The starting design is a nanobody modelled against a thioesterase from Bacillaceae.

Target sequence: MHEFEVNVRFSETDAFGPINNTSYFIYLEEARMKFFEALDLTTDAQPWSFLLASTNCNFTAQGYFNQLLTIRTSLTKVGTKSCDISHEILCSQTGEIIAKGHAVLVCYNFATQKSEPIPEKMKEKLISEIVLH

Starting binder: QVQLVESGGGLAQAGGSLRLSCAASGRTSSLYIVAWFRQPPGKEREFVAAGGRYGFGTYYADSVKGRFTISRDNAKNTVYLQMNSLKPEDTAVYYCAASTNPPGVKAENFSYWGQGTQVTVSS

Predicted structure:
């Protein structure tokens, strides 16, 4: 599990009101980037990366301007060509869950422009991340 | 919106090394691929190297494979091109490019471009 903090800015809200729903997806996108950076995934020079195939976010409370949010990111499944990620968004001060999210990422070869199986060395690292938490 | 700024160009001797930097600013978490292109004098812009989102996929043009290395420092939002064993044929304006769309390695796949940095390799 990886944690990423964000301070909610005015432009991410509806006129000093609640965070607009599209801003949450931007926070989740950034959290996924931080998550994979923290894994320090190094492979041979191969032209592939993950593409976002689907994502969702269920809102259970509202966040507001200038609030500090903690975004938790966990890898929950590793398939042949894809992996599943879960997210929780919390108020950093209270621990209240504000939203829960999910994403499916697909392994994509950007030289051939085709989806491919996750390379075995990379798959081993991803599976070990689930086991270790 | 993303802005890219290249630096580190200059004059090198054949066999020498240079390291180019591409500093990214703005909404950089939306970037899917960051790549280096170059335009030799009197020639069309050509692909050099690309690195995938999340920092683990790389691809190189055959002409630079084994001599150039693309790398990333996400804390600084910076992508590097380490150029070793430079040749006079490497003389070009080098451009950093980035894409938020499904990835490819042709120039048309890239929405954001830097202004370029000159690399000159003398024999």
């Amino acid at each position: 599990m990886h944690e990423f903090e964000v301070n909610v800015r005015f432009s991410e809200t509806d006129a000093f009101g609640p965070i607009n729903n599209t801003s949450y997806f931007i926070y989740l996108e950034e959290a996924r980037m931080k998550f994979f950076e923290a894994l320090d995934l190094t492979t041979d020079a191969q032209p592939w990366s993950f593409l976002l195939a689907s994502t969702n976010c269920n809102f259970t409370a509202q966040g507001y301007f200038n609030q500090l949010l903690t975004i938790r990111t966990s890898l929950t499944k590793v398939g042949t060509k894809s992996c599943d990620i879960s997210h929780e968004i919390l108020c950093s001060q209270t621990g209240e869950i504000i939203a829960k999210g999910h994403a499916v990422l697909v392994c994509y070869n950007f030289a051939t422009q085709k989806s491919e199986p996750i390379p075995e060395k990379m798959k081993e690292k991803l599976i070990s991340e689930i086991v270790l938490h | 919106q993303v802005q890219l700024v290249e630096s580190g160009g200059g004059l090198a001797q054949a066999g020498g090394s240079l390291r180019l930097s591409c500093a990214a600013s703005g909404r950089t978490s939306s970037l899917y691929i960051v790549a280096w292109f170059r335009q030799p004098p009197g020639k069309e812009r050509e692909f050099v190297a690309a690195g995938g989102r999340y920092g683990f996929g790389t691809y190189y043009a055959d002409s630079v494979k084994g001599r150039f290395t693309i790398s990333r420092d996400n804390a600084k939002n910076t992508v590097y091109l380490q150029m070793n064993s430079l040749k006079p044929e490497d003389t070009a304006v080098y451009y950093c490019a980035a894409s938020t769309n499904p990835p490819g390695v042709k120039a048309e796949n890239f929405s954001y471009w830097g202004q370029g940095t000159q690399v000159t390799v003398s024999s």

Residues are numbered sequentially along each chain, not by an antibody scheme. The binder's CDR1 loop lies against the target helix carrying E29 and M33, CDR2 reaches hydrophobic target residues including F36, W48 and F50, and CDR3 rests on target Y108 and F110. All structures and outcomes here are computed, and none has been tested by experiment. Each design replaces binder residues in the incumbent, the best design so far, and is compared with it.

## Design 1

In CDR2, T58 makes a backbone-to-backbone hydrogen bond with target Q46. Is binding gained or reduced with T58→S?

Prediction: Neither; it is about the same. Serine keeps the bond, which needs only main-chain atoms, so threonine's methyl group probably matters little. The incumbent stays.

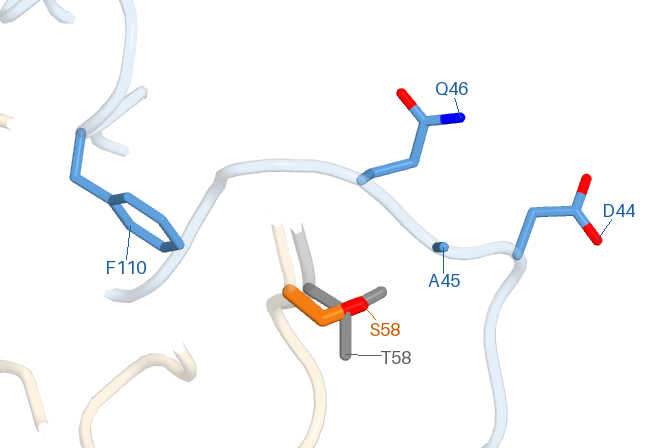
T58→S near target D44, A45, Q46 and F110, with the old side chain gray, the new one orange and target residues blue. Dashes in these pictures mark polar contacts in a single prediction; the text counts only contacts that most of the models share.

## Design 2

In CDR1, S29 rests against target E30 and M33, while S30 grazes target E29. Do S29→T and S30→R together give tighter, looser or the same binding?

Prediction: Much the same. T29 only brushes the helix, and R30 forms no salt bridge with target E29, so the added charge apparently goes unused. Neither replacement is kept.

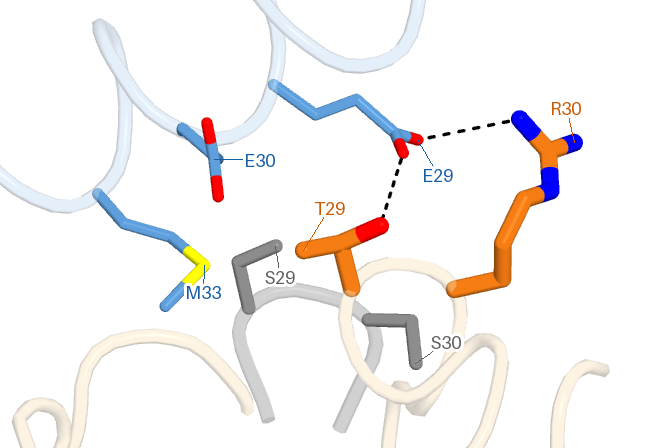
S29→T and S30→R with target E29, E30 and M33.

## Design 3

F56 in CDR2 nestles among target L41, W48, S49, F50 and M122, and its backbone hydrogen-bonds to target T43. G104 in CDR3 skims target F110 and Q113. Briefly, what do F56→K and G104→A do to binding?

Prediction: They impair it greatly, leaving no reliable pose. Burying lysine's charge in a hydrophobic pocket is a plausible cause, though the alanine may contribute. The incumbent stands.

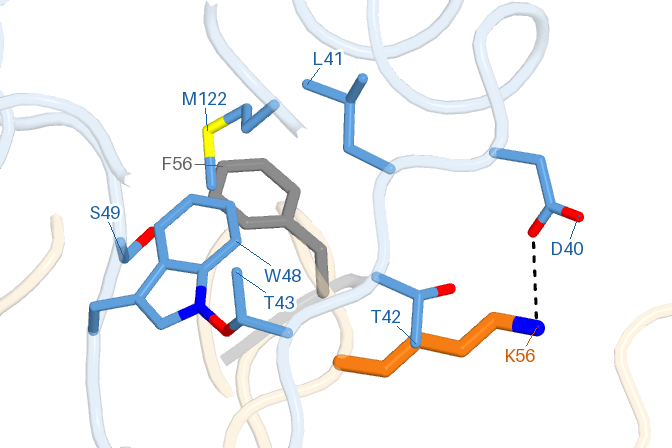
F56→K with target L41, T43, W48, S49 and M122.

## Design 4

F56 occupies that same pocket, while P103 in CDR3 lies on target Y108 and F110 and hydrogen-bonds to Y108 through its backbone. Do F56→L and P103→L make this a better binder?

Prediction: Yes, they do, and this becomes the incumbent. L56 retains target L41, W48, F50 and M122, suggesting that the pocket does not require an aromatic ring. The L103 backbone bonds to target Q113, binder P102 takes over the bond to Y108, and binder S29 gains one to target E29. Neither replacement can be credited alone.

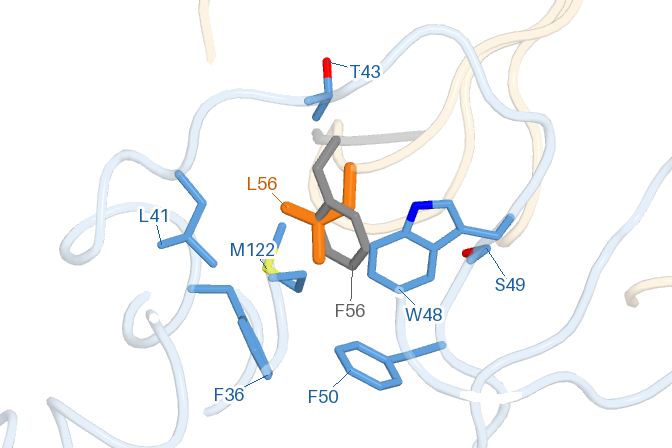
F56→L with target F36, L41, W48, F50 and M122.

## Design 5

G57 in CDR2 shares a backbone hydrogen bond with target W48. P102 in CDR3 contacts target L51 and Y108 and bonds to the latter. Good or bad for binding: G57→N with P102→G?

Prediction: Very bad, with no dependable placement on the target. A side chain at 57 may crowd the close backbone pairing, while glycine at 102 removes a packing surface and could loosen the loop. Both are dropped.

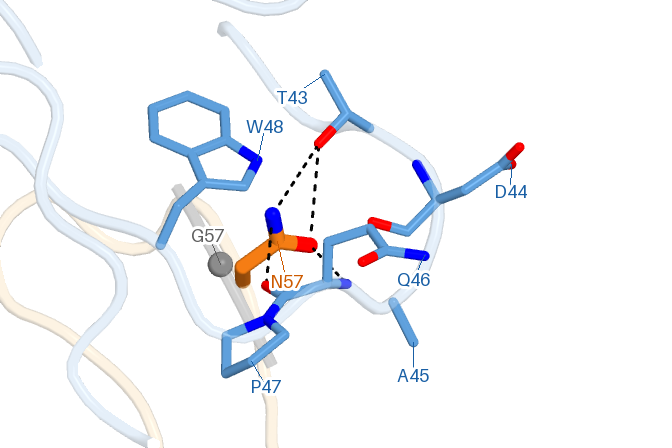
G57→N with target T43, Q46, P47 and W48.

## Design 6

In CDR2, A50 touches target F110, and Y54 sits against target R32, M33, F36 and F50. Is binding gained or reduced with A50→Y and Y54→Q?

Prediction: Sharply reduced, and no convincing complex emerges. Glutamine probably cannot replace the ring's broad packing, and tyrosine may not fit the space that alanine occupies. The incumbent remains.

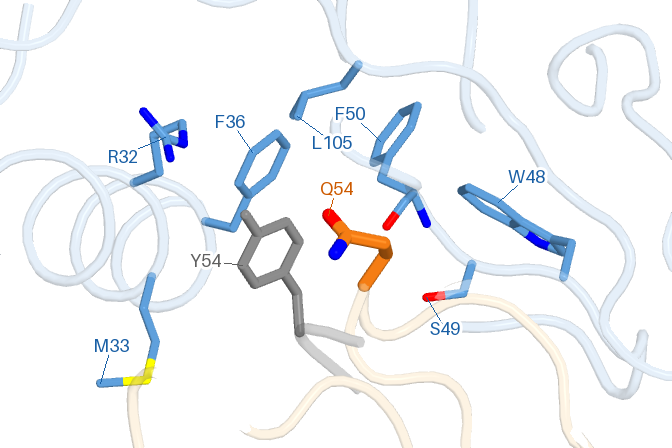
Y54→Q, laid onto the incumbent's pose, with target R32, M33, F36 and F50.

## Design 7

Y32 in CDR1 leans on target L51. R53 in CDR2 forms a salt bridge with target E29 and a backbone hydrogen bond to target S49. What is the verdict on Y32→S with R53→D: tighter, looser or the same?

Prediction: Far looser, with no trustworthy pose. Aspartate would face a like charge at target E29, and serine offers L51 little to pack against; either could be responsible. Neither is carried forward.

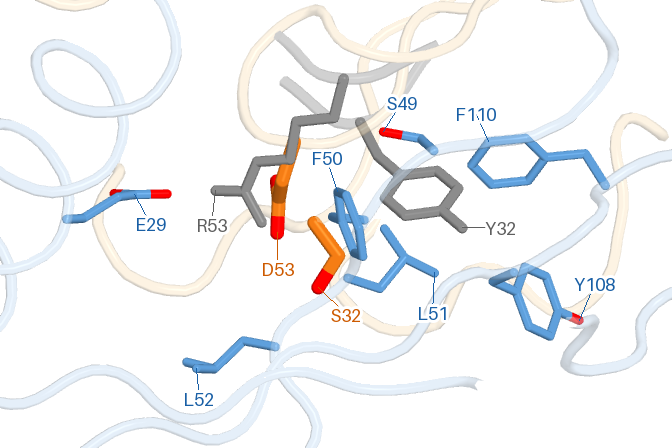
Y32→S and R53→D with target E29, S49, F50 and L51.

## Design 8

R27 in CDR1 makes a salt bridge with target E29, and L56 contacts target L41, W48, F50 and M122. In brief, how do R27→N and L56→H affect binding?

Prediction: They impair it severely, and the binder's position becomes uncertain. Asparagine cannot form the salt bridge, and histidine, like lysine, brings polar atoms into a greasy pocket. Both may hurt, and the incumbent holds.

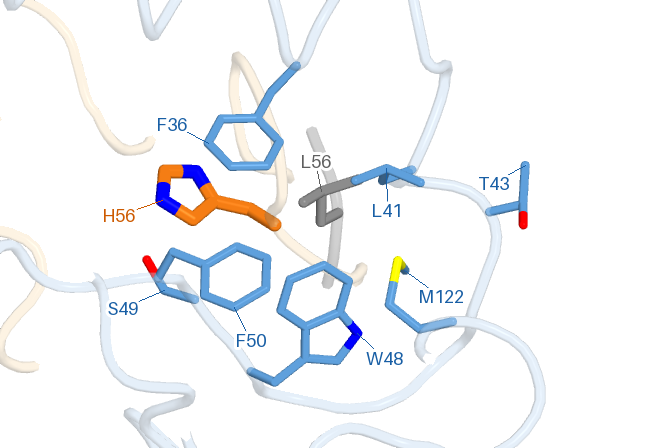
L56→H with target F36, L41, W48, F50 and M122.

## Design 9

S29 now hydrogen-bonds to target E29 and touches target E30 and M33. Does S29→F make this a better binder?

Prediction: Yes, it does, and F29 joins the incumbent. Yet the ring makes no consistent target contact. Binder R27 trades its salt bridge with target E29 for one with E12, nearing the like charge of R9, while binder Y32 and A50 lose their packing. The benefit may come from repositioning CDR1, but the contacts do not clearly explain it.

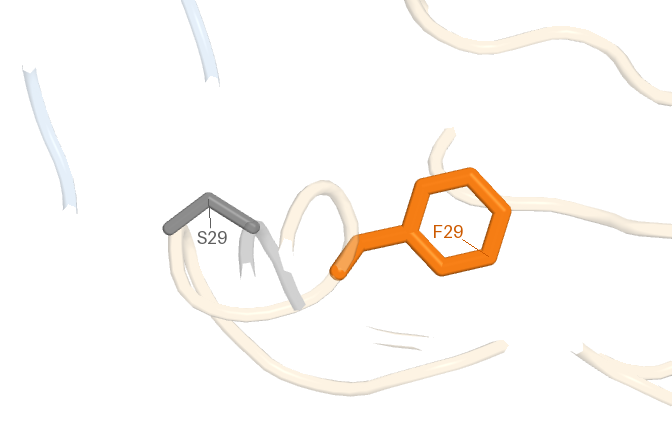
S29→F, with the old binder laid onto the new pose and no target residue close enough to draw.

## Design 10

I33 in CDR1 lightly touches target S49 and F110. Y54 now hydrogen-bonds to target E29 and R32 and also packs against target M33, F36 and L105. Are I33→R and Y54→L good or bad for binding?

Prediction: Very bad; no pose is credible. Leucine lacks tyrosine's hydroxyl and flat ring, while arginine puts a charge near target F110, so either could be the cause. Both are discarded.

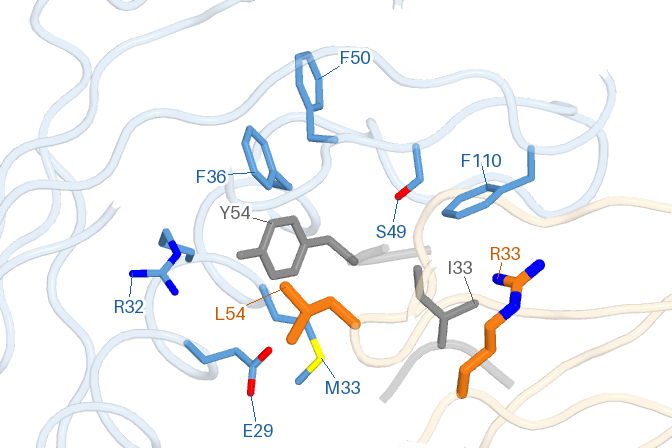
I33→R and Y54→L with target E29, R32, M33, F36, S49 and F110.

## Design 11

I33 still just reaches target S49 and F110. Is binding gained or reduced with I33→K alone?

Prediction: Greatly reduced, without a reliable pose. Such light contacts hardly explain the loss, but a long, charged side chain may be hard to accommodate here. Arginine could therefore have been enough to spoil the previous design. I33 stays.

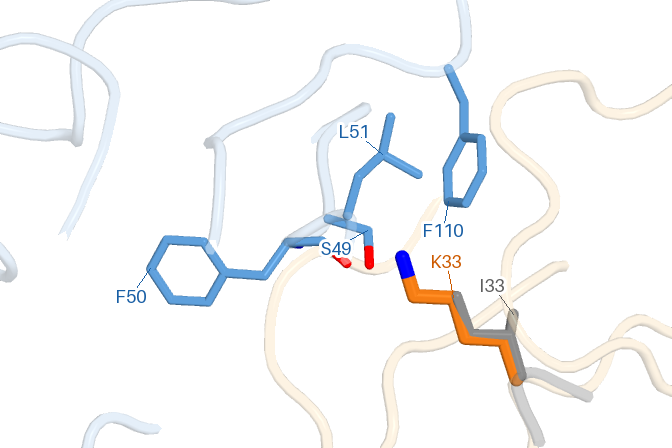
I33→K, laid onto the incumbent's pose, with target S49, F50, L51 and F110.

## Design 12

N101 in CDR3 hydrogen-bonds to the backbone of target L52. Tighter, looser or the same with N101→Y?

Prediction: Much looser. Tyrosine lies against target L51 but loses the bond to L52, and binder R53 loses its own to the backbone of target F50. Asparagine's small amide seems to secure this strand in a way that extra packing cannot, and it is retained.

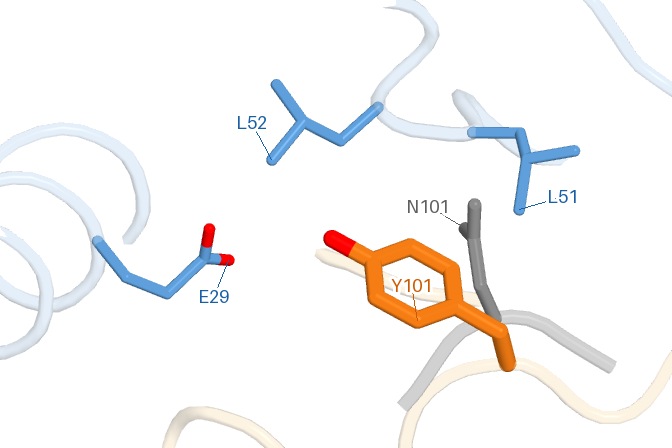
N101→Y with target E29, L51 and L52.

## Design 13

In CDR2, G57 now grazes target T43, Q46 and W48, while Y59 covers target P47, F110 and A111. In short, what do G57→L and Y59→F mean for binding?

Prediction: They impair it heavily, and no clear pose results. Phenylalanine preserves the ring, so suspicion falls on leucine, especially as G57→N also accompanied a large loss. Neither glycine replacement is tested alone, however. The incumbent continues.

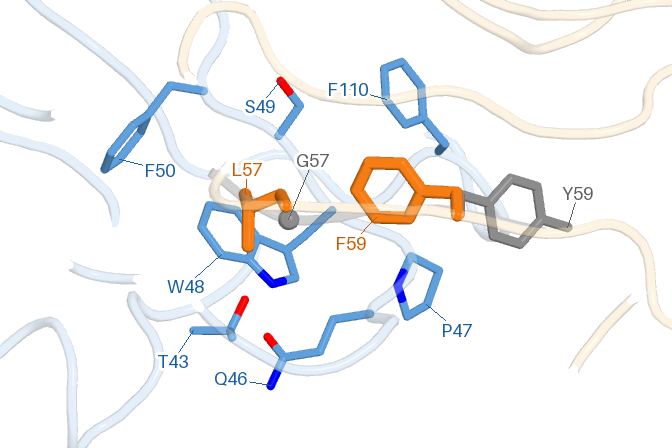
G57→L and Y59→F, laid onto the incumbent's pose, with target Q46, P47, W48 and F110.

## Design 14

In CDR1, S30 now sits against target E30 and M33, while V34 has no regular target contact. Do S30→P and V34→I make this a better binder?

Prediction: Yes, they do, and both enter the incumbent. P30 adds packing against target E29, and binder F29 reaches target M33, although binder R27 gives up a salt bridge with target E30. I34 stays off the target. Proline may stiffen the loop against the helix, but an internal effect of isoleucine cannot be excluded.

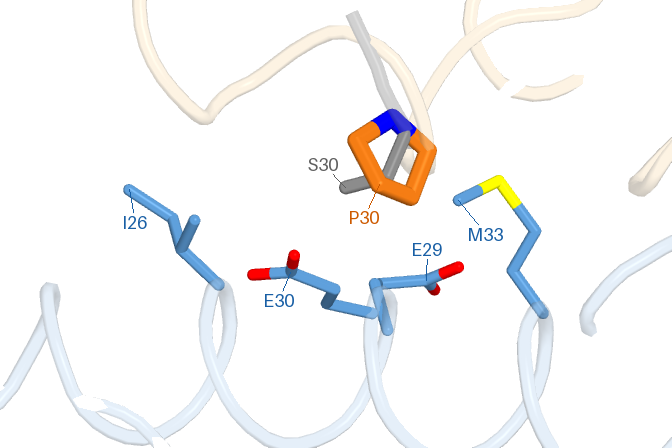
S30→P with target I26, E29, E30 and M33.

## Design 15

I33 now rests on target F110. N101 contacts target L51 and L52 and bonds to the L52 backbone. Good or bad for binding: I33→W with N101→T?

Prediction: Very bad. W33 touches target S49 and F110, but T101 makes no lasting target contact, and binder R53 again loses its bond to target F50. The resemblance to N101→Y points to the missing asparagine, though tryptophan's bulk may also matter. The incumbent is unchanged.

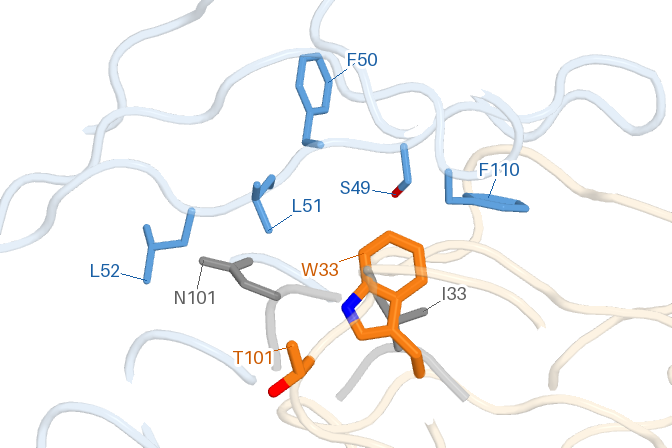
I33→W and N101→T with target S49, F50, L51, L52 and F110.

## What the target wants

The best design overall is Design 14, carrying S29→F, S30→P, V34→I, F56→L and P103→L. It is predicted to bind far better than the starting design, with moderate confidence in the interface.

Final binder: QVQLVESGGGLAQAGGSLRLSCAASGRTFPLYIIAWFRQPPGKEREFVAAGGRYGLGTYYADSVKGRFTISRDNAKNTVYLQMNSLKPEDTAVYYCAASTNPLGVKAENFSYWGQGTQVTVSS

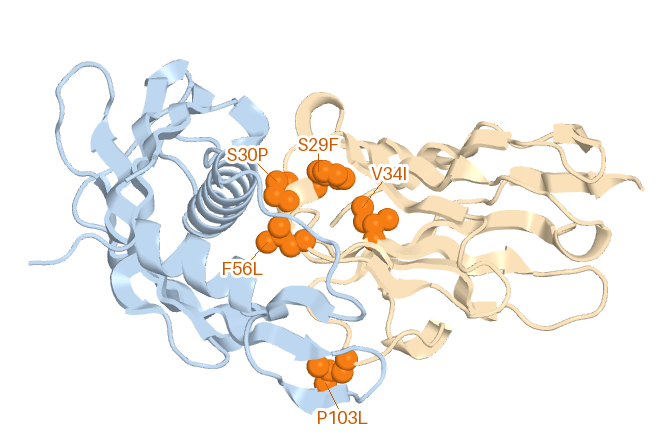
The final complex, with the target pale blue, the binder pale orange and side chains that differ from the start as orange spheres.

The predictions favor a hydrophobic residue at binder position 56, among target F36, L41, W48 and F50. Beside it, they favor Y54, combining packing with hydrogen bonds to target E29 and R32, and R53, pairing with E29. Binder N101 supplies a small amide for the target L52 backbone, while I33, Y59 and V105 surround target F110 and L103 meets Y108. In CDR1, F29 and P30 cover target M33, and R27 pairs with target E12. Serine serves as well as threonine at binder position 58.

The clearest changes to avoid, each tested alone, are lysine at binder position 33 and tyrosine at 101. Paired replacements also argue, less directly, against polar or charged residues at 56, an acid at 53, losing the tyrosine at 54 and adding a side chain at 57.